# Reading an antibody interface with the copper chaperone CopZ

How does an antibody grip a surface that mixes greasy side chains with polar groups and exposed backbone? Nonpolar patches reward a close fit, while polar atoms need new partners for the water they lose. This site on the copper chaperone CopZ from Eubacteriales poses both problems across strand, helix and loops.

Target sequence: MVEAKNSVSMSTRVGGLSDEGGKKEIEHNLMQVDGVQDVQVSLDEKKVTVNFDQTVISNDYILRTLNSLGYSPYIEY

Starting antibody Fv: VH: QVQLQESGPGLVKPSETLSLTCTVSGFSLASYEKHWVRQAPGKGLEWLGVIFGLGVEIYNTPFTSRLTISVDTSKNQFSLKLSSVTAADTAVYYCARGVDNAFDHWGQGTLVTVSS VL: EIVLTQSPDFQSVTPKEKVTITCRASQSVDSKLHWYQQKPDQSPKLLIKHASTLQSGIPSRFSGSGSGTDFTLTINSLEAEDAATYYCQQGKYYSLTFGQGTKLEIK

The predicted pose of the binder on its target:
């Protein structure tokens, strides 16, 4: 990624992700979060990758947001 | 007693994938950060990435497109894959246990040479 | 990216002297600055966590201080076994970064 100051790329697996509807829901809702710069969702890997400004928002807040949307990163499988 | 030990091939051809495994004992992989750090011969330390207890991955910026860290809890192992290697990837690779991004236990290190 | 600049790069020191190594961060890392010792052909060892917390098993002659951008590692009576390279590392911001290292030798 080209240098965005304080930008972090975080990836996590999530539960509840099965189709394009879920992918679009995650992309749309996370892109509304102040500090989120980019969101990529892999249906095959059940994985969400978020680029964010770590001086504005924490990785923990992003995880809690995913959880509240119904795509929990906290469920161990 | 907490232990970490790196293993994997010491020689990798350019453009191929470097693959290493860290085998741990004395702690639960789910409860700690799992980091990879490397050190080019005669050079300083370079952080590569982390995978957290619940599987969250954060990578050092220049490596985001070619680095993967994964965990196999049934084997007490976590692993590193670095694709498309060049001579610049020649280094001693360390796995390390982290708490709040401090590395409190380290493996012994394994030298990986990328042979042209 | 947070750049950590250590001073000095190299120091030759007489046993029992006090040694001071500094680490300056390019922006504040609060107290999330850690110190490591690396002896030749060995892995690094964590000495001090969070600027000033001495780790278990580390001799009390080692201490750390500072916050924000300026940090100091002190060895209060150098022993021969302290010959090593010392690194600071910040844990506040990703990507995590290390200083360039300070090599201490014994005269």
């Amino acid at each position: 990624m080209v240098e965005a100051k304080n930008s972090v790329s975080m990836s996590t697996r999530v539960g509840g992700l099965s189709d394009e509807g879920g992918k679009k829901e995650i992309e749309h809702n996370l892109m509304q979060v102040d500090g989120v710069q980019d969101v990529q969702v892999s249906l095959d890997e059940k994985k969400v990758t978020v680029n964010f400004d770590q001086t504005v928002i924490s990785n923990d807040y992003i995880l809690r947001t995913l959880n509240s949307l119904g795509y929990s990163p906290y469920i161990e499988y | 007693q907490v232990q970490l030990q790196e293993s994997g091939p010491g020689l990798v051809k350019p453009s191929e994938t470097l693959s290493l495994t860290c085998t741990v004992s004395g702690f639960s992989l789910a409860s700690y950060e799992k980091h990879w750090v490397r050190q080019a011969p005669g050079k300083g330390l370079e952080w590569l990435g982390v995978i957290f207890g619940l599987g969250v991955e954060i990578y050092n910026t220049p490596f985001t497109s070619r680095l993967t860290i994964s965990v196999d809890t049934s084997k007490n192992q976590f692993s590193l894959k670095l694709s498309s290697v060049t001579a610049a990837d020649t280094a001693v690779y360390y796995c390390a246990r982290g708490v709040d991004n401090a590395f409190d236990h380290w493996g012994q290190g394994t030298l990986v040479t990328v042979s042209s | 990216e947070i750049v950590l600049t250590q001073s000095p790069d190299f120091q030759s020191v007489t046993p029992k002297e006090k040694v001071t190594i500094t680490c300056r961060a390019s922006q504040s890392v609060d107290s999330k600055l850690h110190w490591y010792q690396q002896k030749p052909d060995q892995s690094p060892k964590l000495l001090i966590k969070h600027a000033s917390t001495l780790q278990s098993g580390i001799p009390s002659r080692f201490s750390g201080s500072g916050s924000g951008t300026d940090f100091t590692l002190t060895i209060n009576s150098l022993e021969a076994e302290d010959a090593a390279t010392y690194y600071c590392q910040q844990g506040k911001y990703y990507s995590l970064t290390f200083g360039q290292g300070t090599k201490l030798e014994i005269k």

All structures and binding outcomes here are computed, and none is measured. Numbering is sequential along each chain. Antibody residues are marked heavy or light; the rest belong to CopZ. Each variant is built on and compared with the template, the best design so far.

## 1. Light Y94H

Does light Y94H leave binding unchanged?

Result: No, predicted binding goes down. In CDR-L3, light Tyr94 rests against Val8 and hydrogen-bonds to Gln54 through its backbone. The histidine variant cannot be placed reliably, though its smaller, more polar ring may suit Val8 poorly.

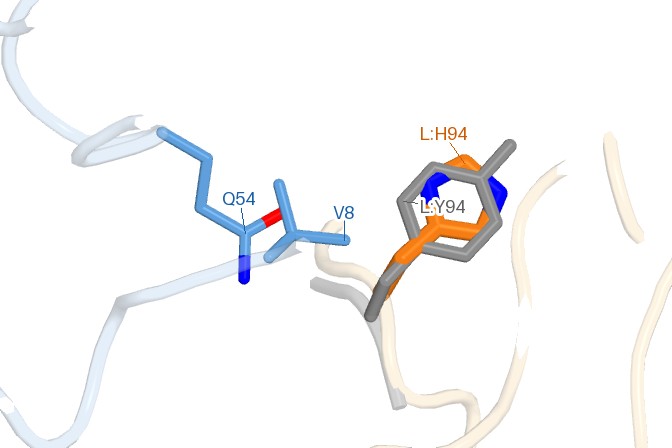
Light Y94H, with the old side chain gray, the new one orange, and target Val8 and Gln54 blue. In every panel, a dashed line is a polar contact in that particular model; the description keeps to bonds found in a majority of the models.

## 2. Light Y94F

Is light Y94F a gain-of-affinity substitution?

Result: No, predicted affinity is about the same, so tyrosine stays. Phenylalanine preserves both the Val8 packing and the backbone bond to Gln54, suggesting that the hydroxyl adds little.

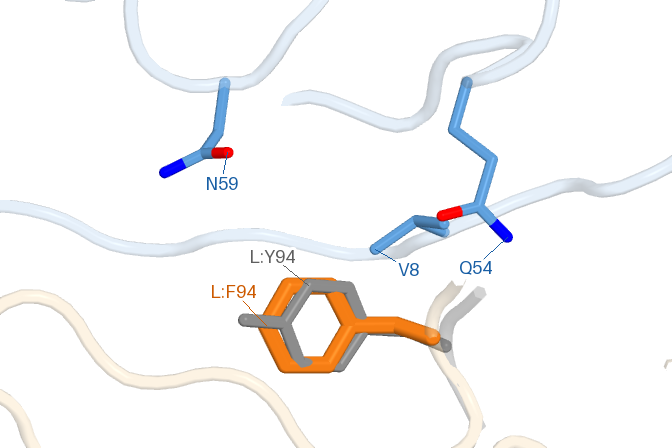
Light Y94F with target Val8, Gln54 and Asn59.

## 3. Heavy V56T

With heavy V56T, does the antibody hold CopZ more or less tightly than the template does?

Result: More tightly, by prediction, and this becomes the template. In CDR-H2, valine touches Met10 and Leu63. The similarly shaped threonine lies against Met10 and Thr12 and hydrogen-bonds to Thr12, while heavy Ile58 gains contact with Asn59. Supplying a polar partner without added bulk probably helps.

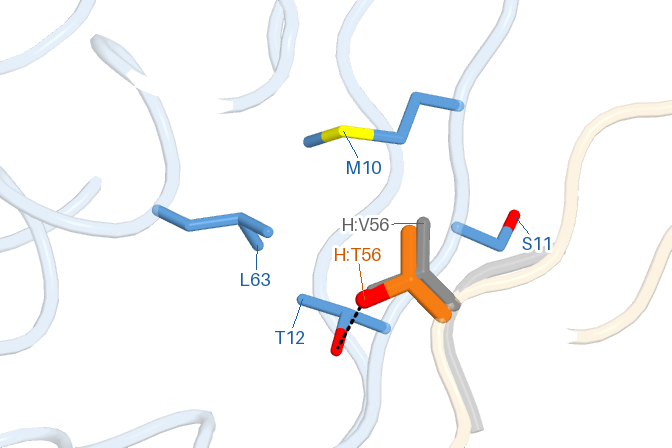
Heavy V56T with target Met10, Ser11, Thr12 and Leu63.

## 4. Heavy I58R and light Y94N

Do heavy I58R and light Y94N leave binding unchanged?

Result: No, predicted binding falls sharply. Heavy Ile58 normally meets Met10 and Asn59, and light Tyr94 covers Val8. Charged and polar replacements plausibly suit this largely nonpolar patch badly, but the variant's structure is uncertain and neither substitution is isolated.

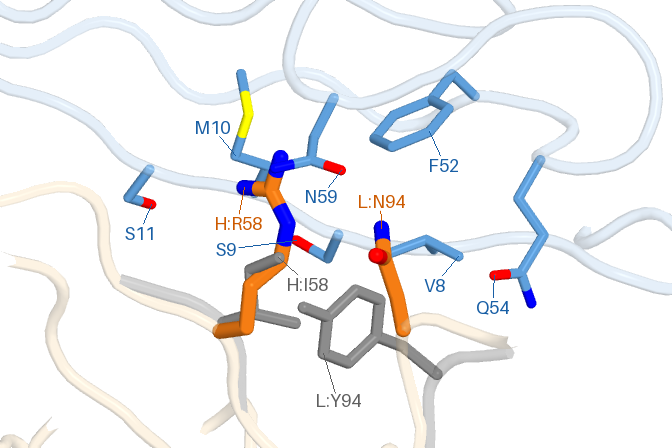
Heavy I58R and light Y94N laid onto the template's pose, near target Val8, Met10, Gln54 and Asn59.

## 5. Heavy I58S and light Q27T

Do heavy I58S and light Q27T bring a gain in affinity?

Result: No, they greatly reduce predicted affinity, and no dependable pose emerges. In the template, light Gln27 only grazes Asn6, whereas heavy Ile58 sits against Met10 and Asn59. Small, polar serine is the likelier cause, but the pair cannot prove it.

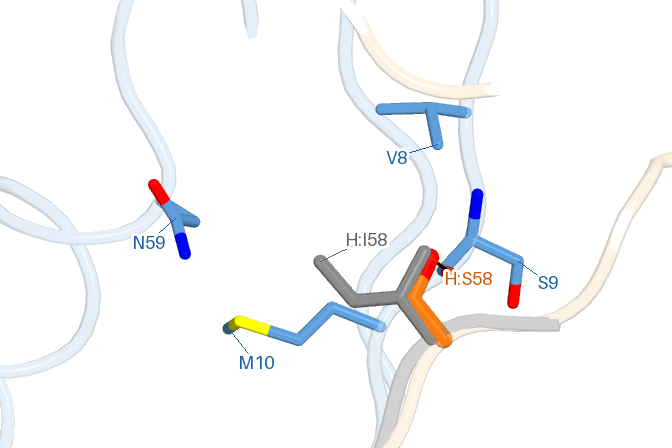
Heavy I58S with target Val8, Ser9, Met10 and Asn59.

## 6. Heavy F52L

Does heavy F52L bind better or worse than the template?

Result: Neither; predicted binding looks about equal, and phenylalanine stays. Both residues merely brush Asn59. Heavy Thr56 loses its Thr12 contacts and heavy Ile58 loses Asn59 without evident cost, a warning against treating any one contact as decisive.

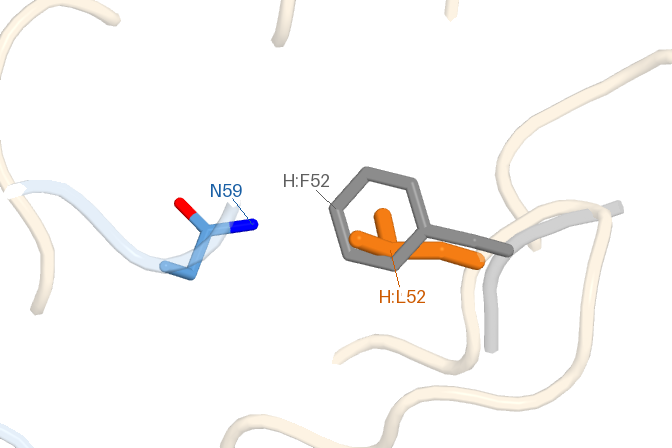
Heavy F52L with target Asn59.

## 7. Heavy L54Y

Does heavy L54Y leave binding unchanged?

Result: No, predicted binding goes up, and the substitution is carried forward. Leucine contacts Tyr74; tyrosine reaches both Tyr74 and Leu63. Its broad ring probably buries more surface between the target's loop and helix.

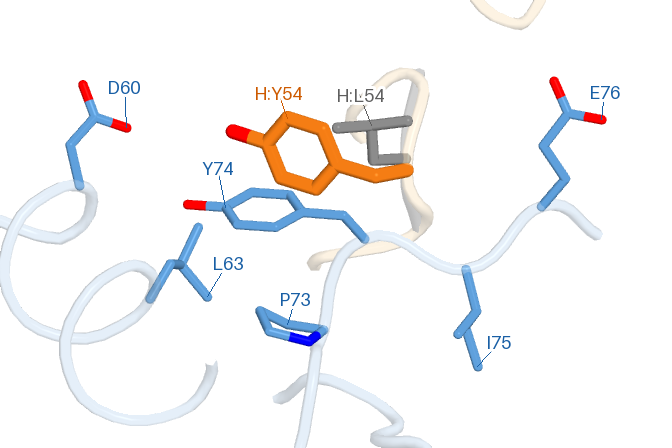
Heavy L54Y with target Leu63, Tyr74 and their neighbours.

## 8. Heavy Y54T and G55A

Are heavy Y54T and G55A a gain-of-affinity pair?

Result: Yes, predicted affinity improves greatly, and both enter the template. Heavy Thr54 trades Leu63 and Tyr74 for contact with Glu76 and a hydrogen bond to the Tyr77 backbone. Where glycine hardly reaches Ser11 and Tyr77, heavy Ala55 nestles against Arg13 and Tyr77 and bonds backbone to backbone with Arg13. Heavy Ile58 also gains Val8. Alanine may steady the flexible loop, though the credit belongs to the pair.

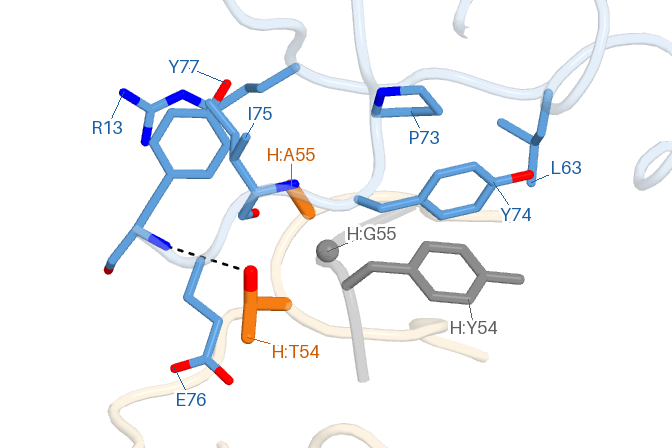
Heavy Y54T and G55A with target Arg13, Leu63, Tyr74, Glu76 and Tyr77.

## 9. Heavy F52Y

Is binding better or worse with heavy F52Y?

Result: Worse, in the prediction. Either ring only skims Asn59, so the contacts do not explain the hydroxyl's cost.

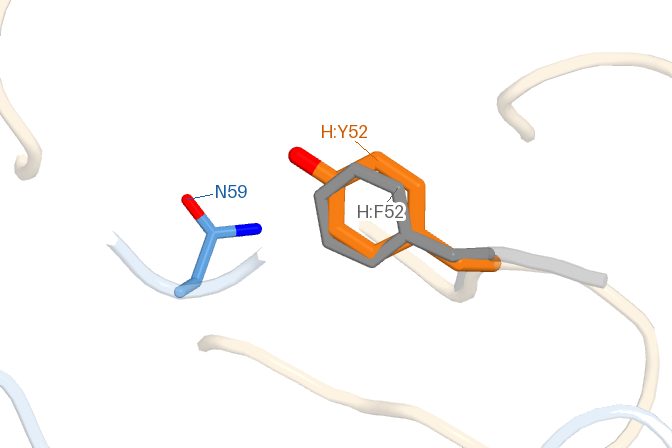
Heavy F52Y with target Asn59.

## 10. Heavy F52L and light T53R

Do heavy F52L and light T53R leave binding unchanged?

Result: No, modelled binding goes down. Heavy position 52 still grazes Asn59, and light position 53 has no lasting target contact before or after, yet heavy Ile58 loses Val8. Heavy F52L alone is neutral on an earlier template, so the arginine or the altered loop may act indirectly.

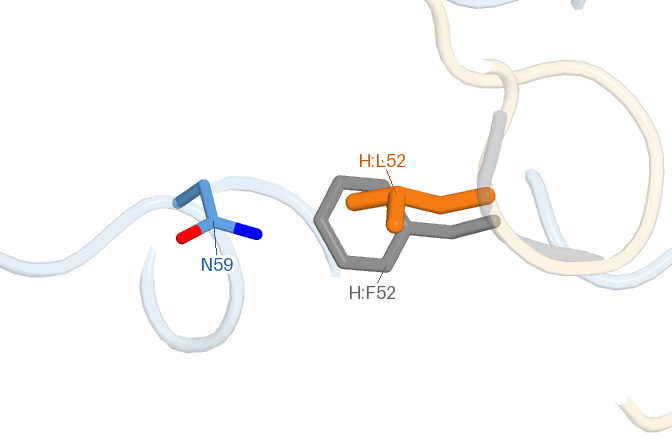
Heavy F52L with target Asn59.

## 11. Heavy I58V

Is heavy I58V a gain-of-affinity substitution?

Result: No, it reduces predicted affinity. Isoleucine spans Val8, Met10 and Asn59; valine keeps only Met10, and heavy Ala55 loses Tyr77. One carbon fewer apparently leaves this patch underfilled.

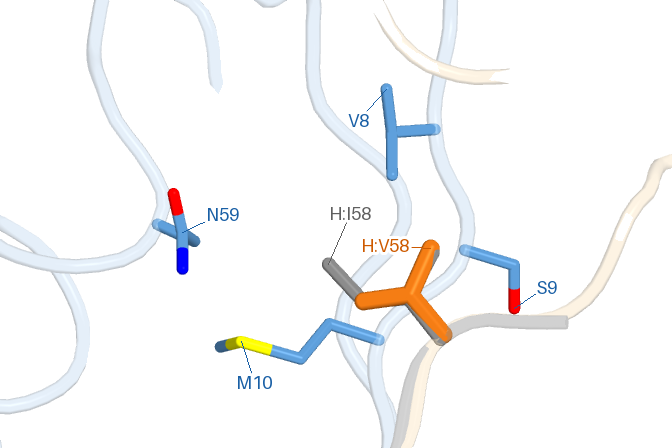
Heavy I58V with target Val8, Ser9, Met10 and Asn59.

## 12. Heavy A55Y

Does heavy A55Y strengthen or weaken the antibody's grip on CopZ?

Result: The predicted grip weakens. Tyrosine retains packing with Arg13 and Tyr77 and adds Glu76, but the backbone bond to Arg13 disappears, as does heavy Thr54's bond to Tyr77. The bulky ring may push the loop out of hydrogen-bonding position.

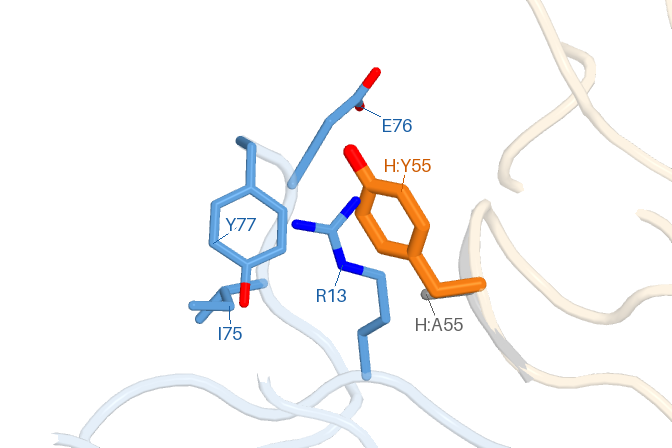
Heavy A55Y with target Arg13, Ile75, Glu76 and Tyr77.

## 13. Heavy T54Y

Does heavy T54Y leave binding unchanged?

Result: No, predicted binding goes up, giving a new template. Tyrosine gives up threonine's bond to Tyr77 but extends the packing from Glu76 to Tyr74 and Ile75. Heavy Thr73, in the framework, gains a hydrogen bond to Glu76. Together these probably outweigh the loss. This design differs from variant 7 only by heavy G55A, which now isolates alanine's benefit.

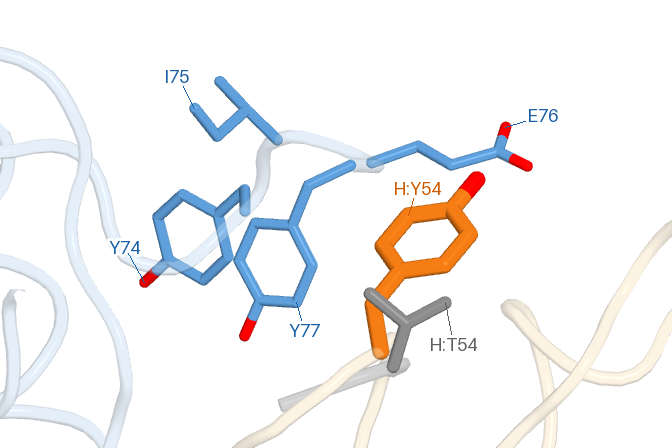
Heavy T54Y with target Tyr74, Ile75, Glu76 and Tyr77.

## 14. Heavy Y54R

Is heavy Y54R a gain-of-affinity substitution?

Result: No, predicted affinity drops steeply. Arginine touches Glu76 and Tyr77 but leaves Tyr74 and Ile75, and heavy Thr73 loses its bond. No salt bridge to Glu76 appears, so opposite charge seems a poor replacement for the ring's fit.

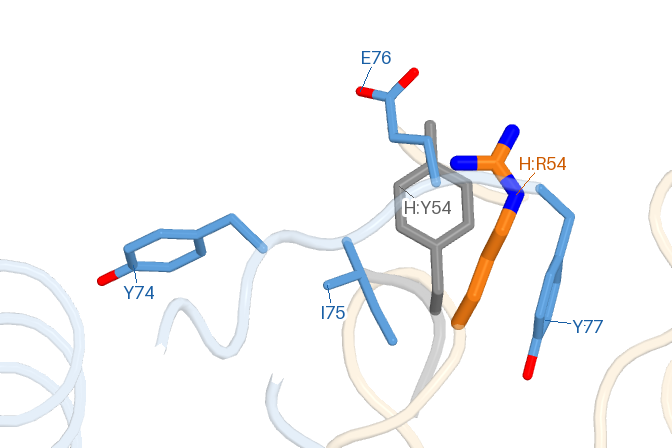
Heavy Y54R with target Tyr74, Ile75, Glu76 and Tyr77.

## 15. Heavy I58L

Does heavy I58L bind better or worse than the template?

Result: Worse, as modelled. Leucine holds Val8 and Met10 but misses Asn59. Since the two side chains are isomers, the position of the branch probably matters.

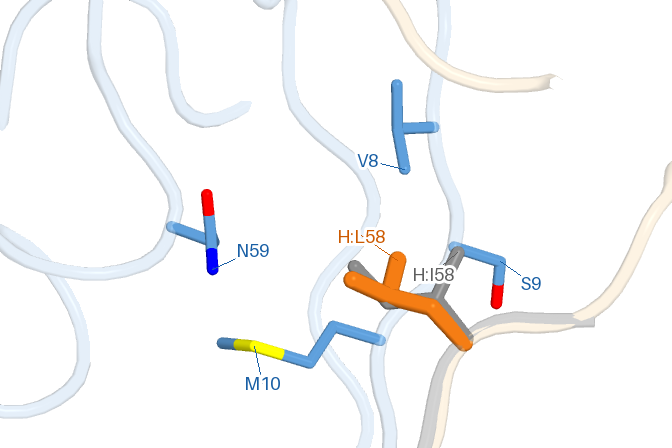
Heavy I58L with target Val8, Ser9, Met10 and Asn59.

## 16. Heavy F52H and light Y94F

Do heavy F52H and light Y94F leave binding unchanged?

Result: No, predicted binding is far weaker. Light Phe94 preserves the Val8 and Gln54 contacts, but heavy His52 loses the faint touch on Asn59, and heavy Ala55 loses its backbone bond to Arg13. Light Y94F alone is neutral on the starting design, so suspicion falls on histidine unsettling CDR-H2.

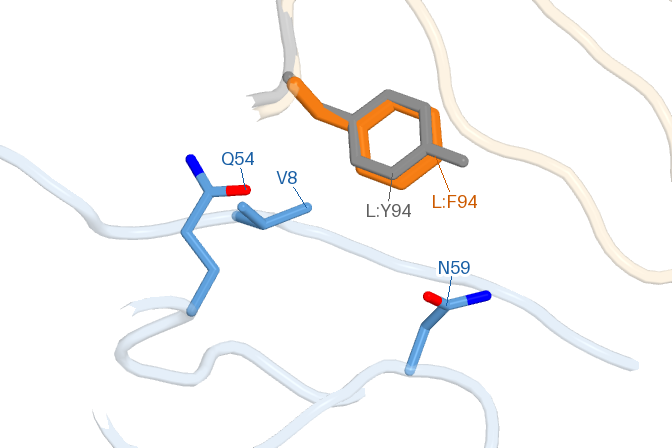
Light Y94F with target Val8, Gln54 and Asn59.

## 17. Heavy A55G and light Y93L

Do heavy A55G and light Y93L bring a gain in affinity?

Result: No, they greatly reduce computed affinity. Glycine abandons Arg13 and scarcely meets Ser11 and Tyr77. Heavy Tyr54 loses Ile75 and Glu76, and heavy Thr56 loses the Leu63 contact it has in this template. Light Leu93 keeps Gln54 but loses Thr55. This fits alanine organizing its loop, although both substitutions may contribute.

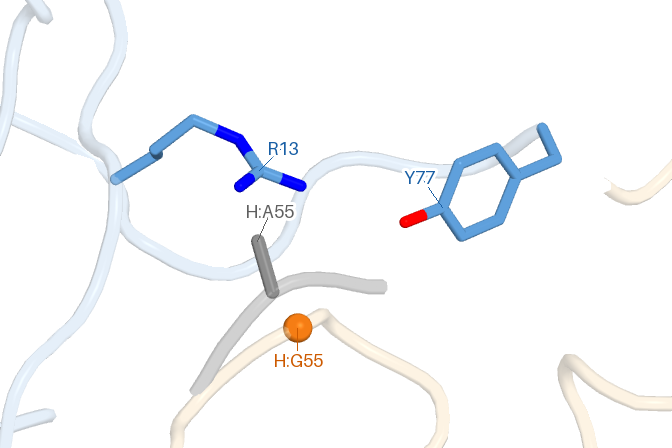
Heavy A55G with target Arg13 and Tyr77.

## 18. Heavy Y54P and A55V

Is binding better or worse with heavy Y54P and A55V?

Result: Worse, by prediction. Valine preserves alanine's contacts with Arg13 and Tyr77. Proline, however, only brushes Ile75, and heavy Thr73 loses its bond to Glu76. The missing aromatic packing is the likelier cause, though it is not isolated.

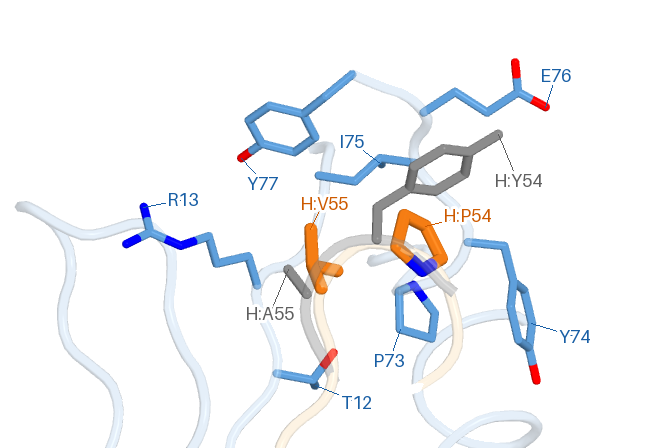
Heavy Y54P and A55V with target Arg13, Tyr74, Ile75, Glu76 and Tyr77.

## What CopZ asks of a binder

The best design is variant 13, carrying heavy L54Y, G55A and V56T. Its predicted binding is far better than the starting design's, and its interface is modelled with confidence.

Final sequence: VH: QVQLQESGPGLVKPSETLSLTCTVSGFSLASYEKHWVRQAPGKGLEWLGVIFGYATEIYNTPFTSRLTISVDTSKNQFSLKLSSVTAADTAVYYCARGVDNAFDHWGQGTLVTVSS VL: EIVLTQSPDFQSVTPKEKVTITCRASQSVDSKLHWYQQKPDQSPKLLIKHASTLQSGIPSRFSGSGSGTDFTLTINSLEAEDAATYYCQQGKYYSLTFGQGTKLEIK

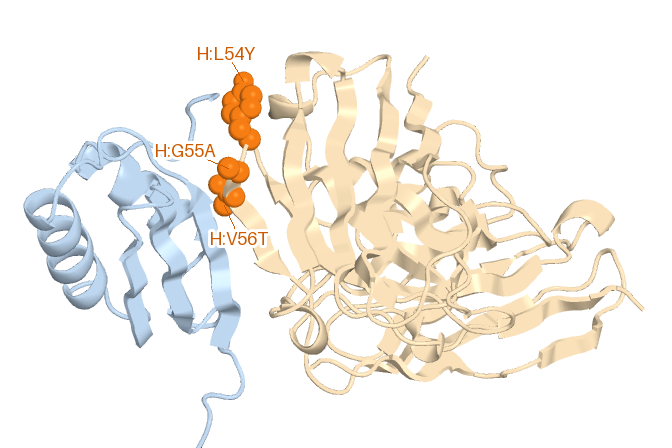
The whole final complex, with the target pale blue, the antibody pale orange and side chains that differ from the start as orange spheres.

The predictions favor an interface carried by CDR-H2, with heavy Ala55 and Glu57 bonding backbone to backbone with Arg13 and Ser11. Along that heavy loop they prefer tyrosine at 54 to cover Tyr74 through Glu76, compact alanine at 55, threonine at 56 to partner Thr12, and isoleucine at 58 to span Val8, Met10 and Asn59. Light Tyr93 adds packing against Gln54 and Thr55, while tyrosine or phenylalanine at light 94 covers Val8.

On the heavy chain, the predictions argue against arginine and probably proline at 54, glycine or a bulky ring at 55, even close relatives of isoleucine at 58, and more polar rings at 52. At light 94, they disfavor smaller, polar side chains.